Side-chain replacements in a nanobody against a DUF1934 protein

The target was a DUF1934 domain-containing protein from Erysipelotrichaceae: MKRHVQLIELASNKKTFDKEAEVHAVGKAGLEIIMENPEAAGREIWKIFEDSALIDSLYENSIRMIIRKGHPLRMLIRTEFGDMEMEADLIRYECIHQNHQTRAILEYSIPESDEIIGFELKIL

The starting binder was a nanobody (VHH): QLQLVESGGGLVQAGGSMRLSCAASRQIISYLMGWHRQAPGKQRELVAKILFDRTKYADSVKGRFTISRDNTKNTVYLQMNSLKVEDTAVYYCAAEGDRFFDKYWGQGTQVTVSS

A model of the two together, with the target as the first chain:
């Protein structure tokens, strides 16, 4: 069903998505959020669970981010160069359901960088 | 948002060398970085791409141009050797983030190769 979804980059507080999106139940306690980007002929799909998440960014190139609390963040990257893997330091993953709203928070850092990359997904 | 600023362009004689730089406003480690060029009256064309340790080049520049990056300086380079008059163009730095894959472009730097 369609719900209002916001995706916020935490460092800048910029809303990179702020509109209606398809939200579906997955299994007993998971949610799938489909954020279309027709201008770029692509989309981003978040599957969020209590202690894990799967994020697919699907454009000409694609990346799958595999999030599991207590484990490194895994990135599976598919490009014209072929398939590649990298790991990032998972700093924070939370999925919070409260007042009929859902918030998912992801923070990680790339090795060799001091920058923390973070996003908050809100389902309103 | 990622900002890209090119530098290092100018006038050079055919057979000469030139190095372009592209400074990024944030980490580029996970970005697909590239150089494109546009000659007057022509469409913008890919010159070179780099993702981690992998590179690809347009056939017209293979063996003459080298793309590289310095992640500690958030900078991408294009080393251009054995320059030809047909390499004359505005050169643009480009980036594609590994999340969202939004494309970012610099303002361009002019390279002019005289015979």
């Amino acid at each position: 069903m369609k719900r209002h979804v916001q995706l916020i980059e935490l460092a800048s507080n910029k809303k990179t998505f702020d509109k209606e999106a398809e939200v579906h139940a997955v299994g007993k306690a998971g949610l799938e959020i489909i954020m279309e980007n027709p201008e770029a002929a692509g989309r981003e799909i978040w599957k969020i669970f209590e202690d894990s998440a799967l994020i697919d960014s699907l454009y000409e190139n694609s990346i799958r981010m595999i999030i599991r609390k207590g484990h490194p963040l895994r990135m599976l990257i598919r490009t014209e160069f072929g398939d590649m893997e990298m790991e990032a330091d998972l700093i924070r993953y939370e999925c919070i359901h409260q007042n009929h709203q859902t918030r998912a928070i992801l923070e990680y850092s790339i090795p060799e960088s001091d920058e923390i990359i973070g996003f908050e997904l809100k389902i309103l | 948002q990622l900002q890209l600023v090119e530098s290092g362009g100018g006038l050079v004689q055919a057979g000469g060398s030139m190095r372009l730089s592209c400074a990024a406003s944030r980490q580029i480690i996970s970005y697909l970085m590239g150089w494109h060029r546009q000659a007057p009256g022509k469409q913008r064309e890919l010159v070179a791409k780099i993702l981690f340790d992998r590179t690809k080049y347009a056939d017209s520049v293979k063996g003459r141009f080298t793309i590289s990056r310095d992640n500690t300086k958030n900078t991408v380079y294009l080393q251009m050797n054995s320059l030809k008059v047909e390499d004359t163009a505005v050169y643009y730095c480009a980036a594609e983030g590994d999340r969202f894959f939004d494309k970012y472009w610099g303002q361009g730097t002019q390279v002019t190769v005289s015979s």

The site combined hydrophobic strand residues of the target, including Met65, Ile77, Met84 and Phe119, with loops bearing Tyr59, Phe81, Ile110 and several glutamates. All three of the nanobody's binding loops, CDR1 to CDR3, reached it. Residues are numbered sequentially along each chain, not by an antibody scheme. All structures and effects on binding were computed, and none was tested by experiment.

1. Phe52→Pro replaced a CDR2 ring that lay against the target's Ile77, Met84 and Met86. The mutant scored below the starting design, which remained the running best. It could not be placed reliably on the target, so its contacts were unknown. Proline probably left the hydrophobic patch uncovered and may also have distorted the loop.

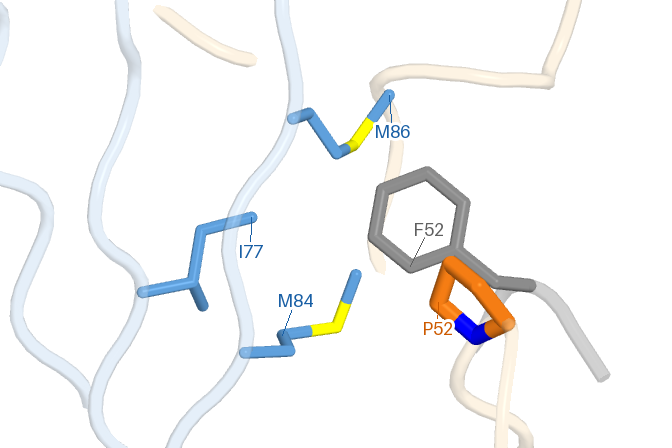
Phe52→Pro is shown with the old side chain in gray, the new one in orange, and target residues Ile77, Met84 and Met86 in blue. Here and below, any dashes link polar atoms that lie close in one sampled model; the text follows the consensus of the predictions, so the two can differ.

2. Arg99→Asn changed a CDR3 residue that formed a salt bridge with target Glu44 and rested on Met65 and Phe119. Predicted affinity was lower, and the model gave no dependable binding arrangement. Short, neutral asparagine presumably supplied neither the charge for the glutamate nor the reach for the nonpolar residues.

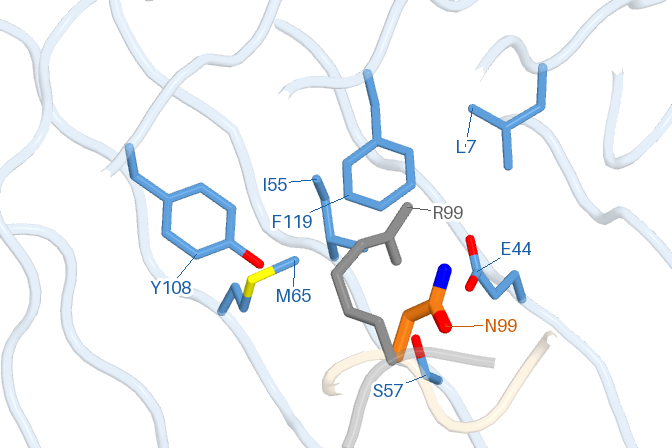
Arg99→Asn is shown among target residues including Glu44, Met65 and Phe119.

3. Asp98→Leu altered a CDR3 residue that only grazed target Ile63. This mutant was superior by the score and became the running best. Leu98 met target Ile77, while binder Arg99 gained a hydrogen bond to target Ser57 and binder Phe100 reached target Thr16. A nonpolar side chain probably suited the neighboring isoleucines better than a carboxylate, which is costly to remove from water.

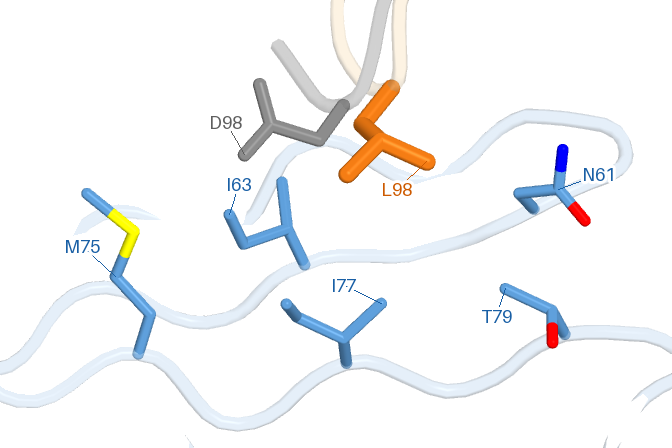
Asp98→Leu appears with target residues including Ile63, Met75 and Ile77.

4. Gln27→Arg replaced a CDR1 residue that lay against target Glu115 and made a backbone hydrogen bond to it. The mutant scored below the running best. Arg27 exchanged those contacts for a salt bridge with target Asp114, and several CDR3 contacts shifted. The new charge pair apparently did not make up for glutamine's fit.

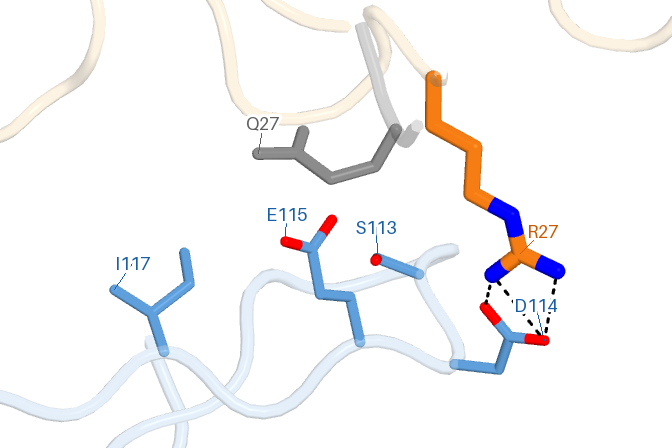
Gln27→Arg is drawn beside target Ser113, Asp114, Glu115 and Ile117.

5. Phe100→Tyr added a hydroxyl to a CDR3 ring that touched target Leu7, Thr16, Glu44 and Phe119. Predicted affinity was essentially unchanged, and phenylalanine stayed. Tyr100 kept only the Glu44 contact, and the hydrogen bond from binder Arg99 to target Ser57 became a backbone one. The contacts did not explain why the lost packing cost so little.

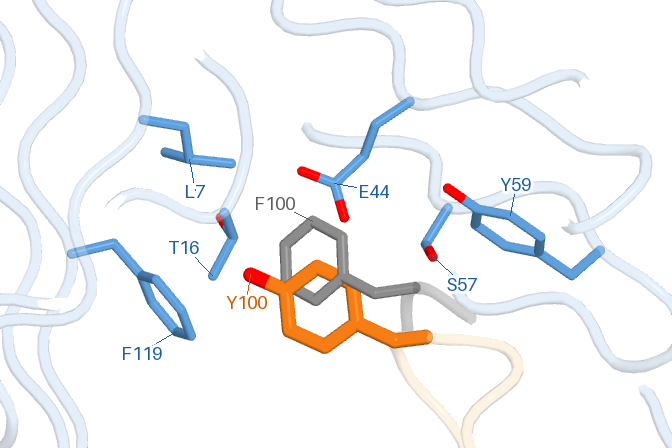
Phe100→Tyr is shown with target residues including Leu7, Thr16, Glu44 and Phe119.

6. Leu32→Ile moved the branch point of a CDR1 side chain resting on target Phe81. Predicted affinity was higher, and the replacement was carried forward with Leu98. Ile32 touched the same ring, while binder Arg99 lost its hydrogen bond to target Ser57. These contacts did not account for the gain, although isoleucine may have fitted the local shape better.

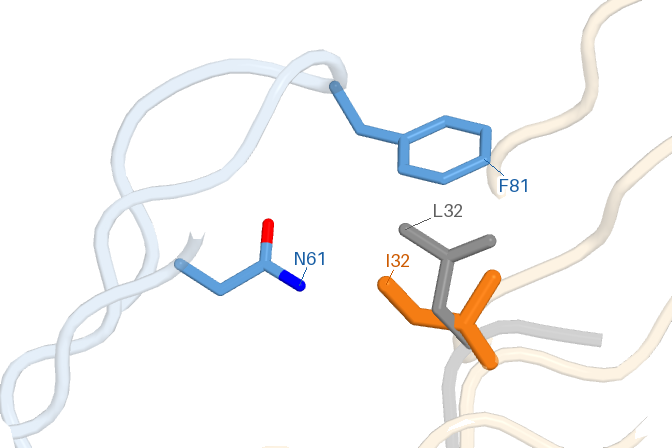
Leu32→Ile appears next to target Asn61 and Phe81.

7. Gln27→Asn shortened the CDR1 residue that held target Glu115 through packing and a backbone hydrogen bond. The mutant was inferior by the score. Asn27 nevertheless kept both interactions and added a hydrogen bond to target Ser113, and binder Lys49 gained packing against target Glu80. The contacts left the decline unexplained; glutamine's length may simply have suited this spot.

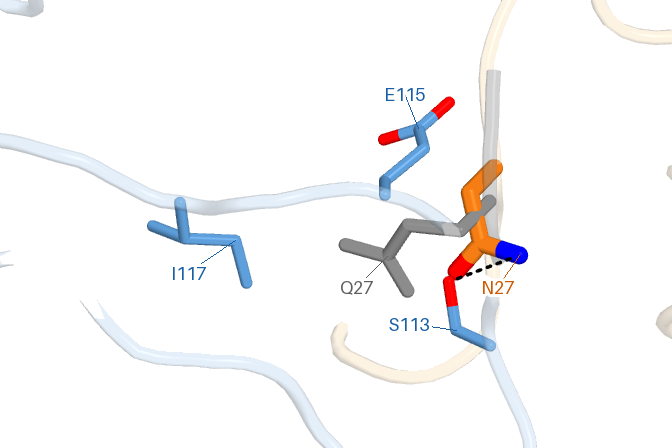
Gln27→Asn is drawn with target Ser113, Glu115 and Ile117.

8. Ser30→Leu enlarged a CDR1 residue that scarcely reached target Ile110. The mutant scored above the running best and took its place. Leu30 settled against both Met75 and Ile110 of the target, probably covering hydrophobic surface that the small, polar serine had left open.

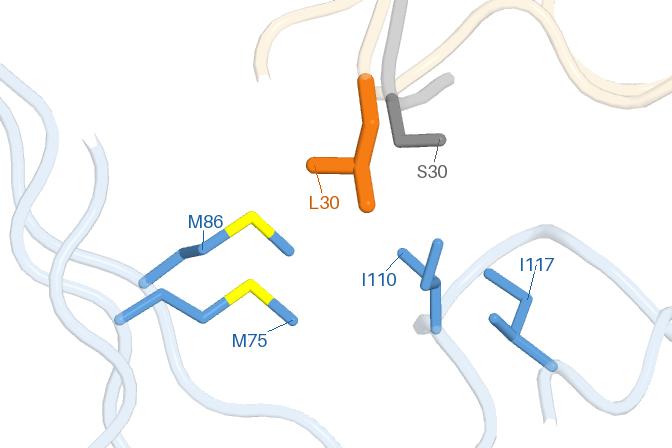
Ser30→Leu is shown with target Met75, Met86, Ile110 and Ile117.

9. Leu30→Tyr put an aromatic ring where leucine touched target Met75 and Ile110. Predicted affinity was far lower, so leucine was retained. Tyr30 kept both contacts and added target Met86, while binder Leu98 reached target Asn61 and Ile63. More contacts did not mean a better fit: the rigid ring may have crowded the patch or buried its hydroxyl without a partner.

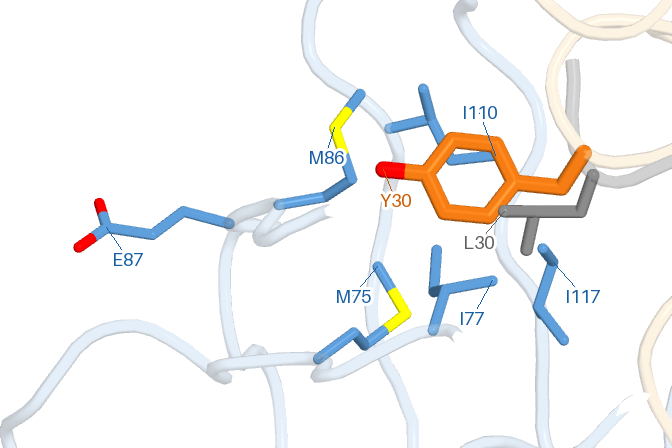
Leu30→Tyr appears among target residues including Met75, Met86 and Ile110.

10. Arg54→Trp replaced a CDR2 residue that lay on target Phe81 and Met84 and hydrogen-bonded to the Phe81 backbone. The mutant scored about level with the running best and was not kept. Trp54 spread across target Phe81, Gly82, Asp83 and Met84 without that bond, and among other shifts binder Lys56 lost its bond to the target's Glu80 backbone. Broader packing seemed to offset the losses.

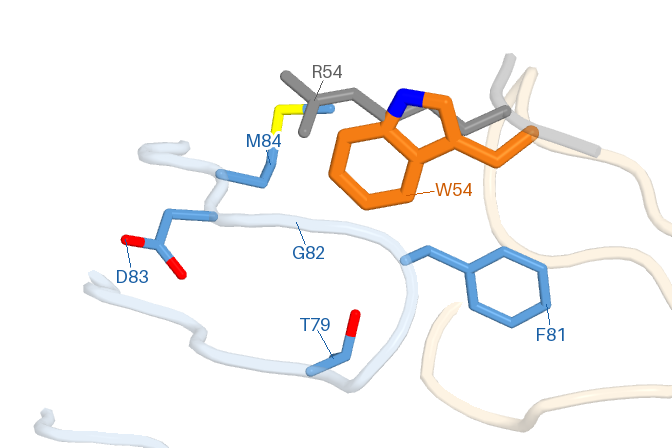
Arg54→Trp is drawn with target Thr79, Phe81, Gly82, Asp83 and Met84.

11. Arg26→Lys changed a CDR1 residue that by then formed salt bridges with target Glu9 and Glu115. Predicted affinity was much the same, and arginine remained. Lys26 paired only with Glu9, while binder Gln27 and Leu98 gained contacts with target Ile117 and Asn61, respectively. Either positive side chain appeared adequate here.

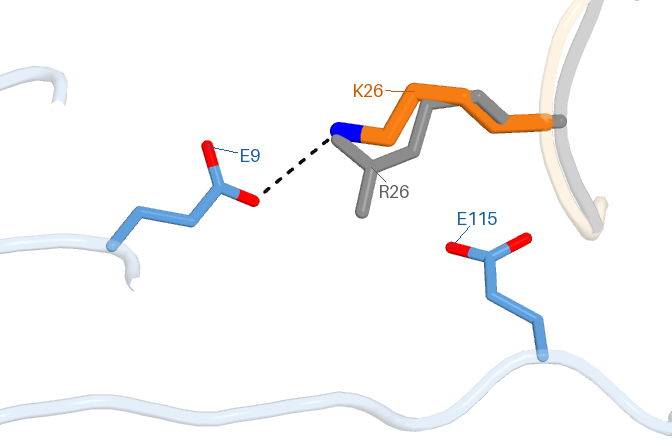
Arg26→Lys is shown beside target Glu9 and Glu115.

12. Phe101→Lys replaced a CDR3 ring in contact with target Ala40 and Tyr59. The two designs were comparable by the score, so the running best stood. Lys101 still lay along Tyr59 and formed a salt bridge with target Glu60, though binder Phe100 lost a backbone hydrogen bond to target Ser57. The charge pair may have balanced what was given up.

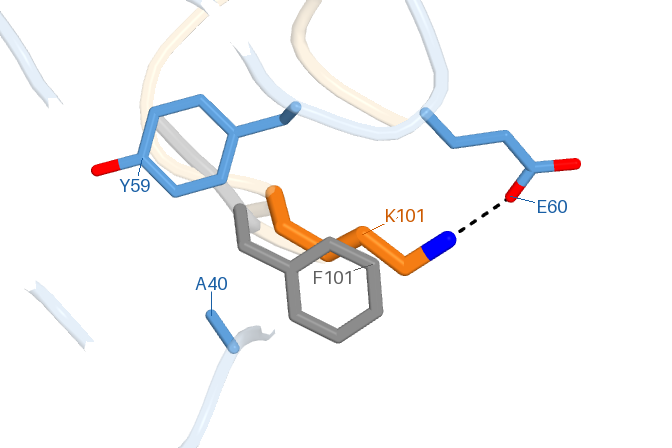
Phe101→Lys appears with target Ala40, Tyr59 and Glu60.

13. Ile50→Phe enlarged a CDR2 residue that made only glancing contact with target Phe81. Predicted affinity hardly moved, and isoleucine was kept. Phe50 engaged that ring no further, although CDR1 picked up some packing. The position probably lay too far to the side of the interface to matter much.

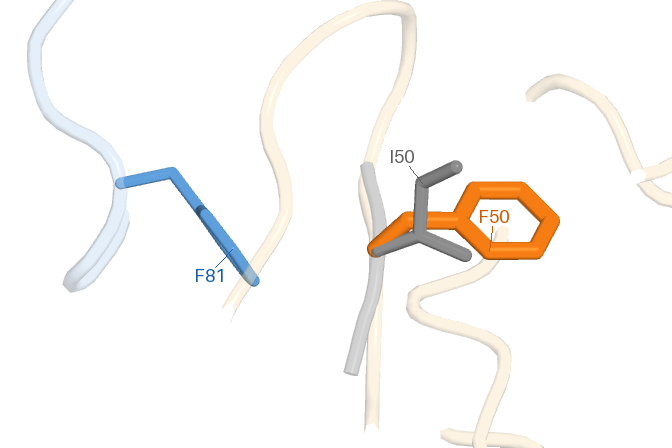
Ile50→Phe is drawn with target Phe81.

14. Gln27→Arg was made again, now alongside Leu30 and Ile32, with glutamine still resting on target Glu115 and making its backbone hydrogen bond. The mutant scored below the running best. This time Arg27 formed a salt bridge with Glu115 and touched target Ile117, but the backbone bond was again missing. Because asparagine had kept that bond and also scored lower, glutamine's overall fit seemed more important than any single interaction.

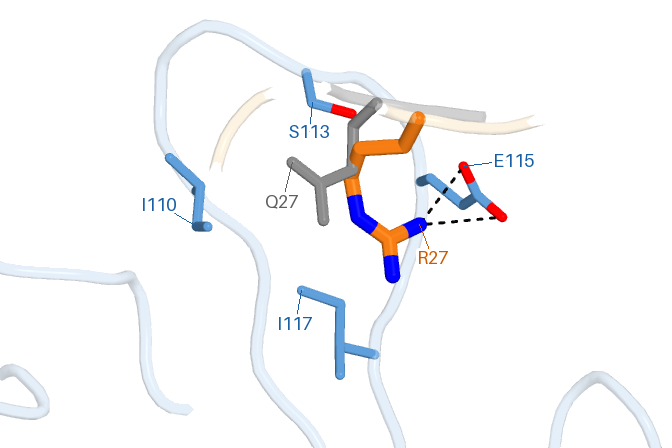
Gln27→Arg is shown with target Ile110, Ser113, Glu115 and Ile117.

15. Thr55→Tyr altered another CDR2 residue that merely brushed target Phe81. The mutant roughly matched the running best and was not carried forward. Tyr55 remained just as marginal, while binder Gln27 gained contact with target Ile117. The added ring presumably found little target surface to cover.

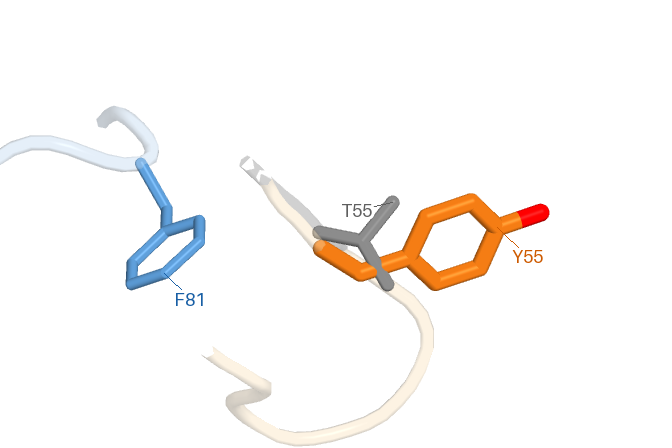
Thr55→Tyr appears with target Phe81.

16. Ile32→Tyr placed a larger, aromatic side chain where isoleucine met target Phe81. Predicted affinity was lower. Tyr32 kept that contact and both touched and hydrogen-bonded to target Asn61. However, binder Glu96 lost its own bond to Asn61, binder Lys56 lost its bond to the target's Glu80 backbone, and binder Leu98 left target Ile77. The bulkier residue probably displaced its neighbors.

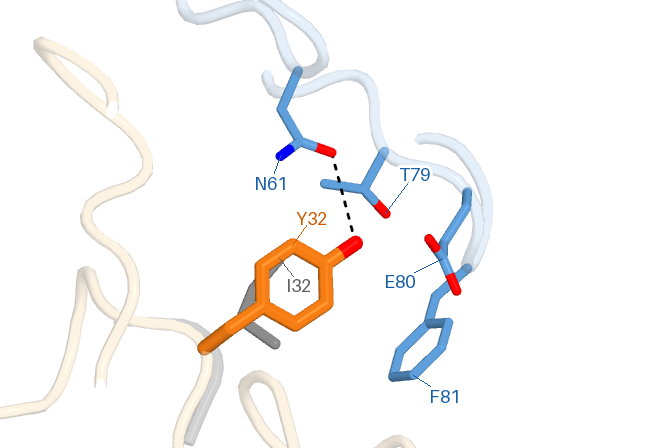
Ile32→Tyr is drawn with target Asn61, Thr79, Glu80 and Phe81.

The best design overall was mutant 8, which combined Asp98→Leu, Leu32→Ile and Ser30→Leu. It scored far above the start, and its interface was predicted with confidence.

Its sequence was: QLQLVESGGGLVQAGGSMRLSCAASRQIILYIMGWHRQAPGKQRELVAKILFDRTKYADSVKGRFTISRDNTKNTVYLQMNSLKVEDTAVYYCAAEGLRFFDKYWGQGTQVTVSS

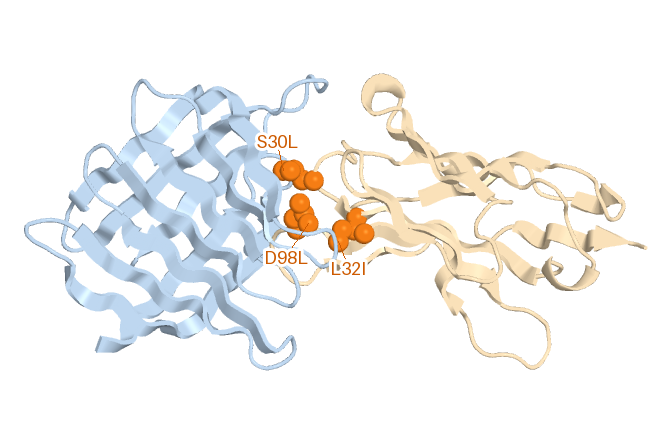
The whole final complex is shown with the target in pale blue, the binder in pale orange, and the side chains that differ from the start as orange spheres.

Against this target, the predictions favored medium-sized aliphatic side chains at three binder positions: Leu30 on target Met75 and Ile110, Ile32 on target Phe81, and Leu98 on target Ile77. They also favored keeping aromatic Phe52 over the target's Ile77, Met84 and Met86, and long, positive Arg99 beside target Glu44, although each was compared with only one alternative. At binder position 27, facing target Glu115, glutamine was preferred to both a shorter amide and a longer, charged side chain.

Binder positions 26, 50, 54, 55, 100 and 101 tolerated the replacements tried, without predicted benefit. The choices to avoid, by these predictions, were proline at 52, asparagine at 99, arginine or asparagine at 27, and tyrosine at 32 or, especially, at 30.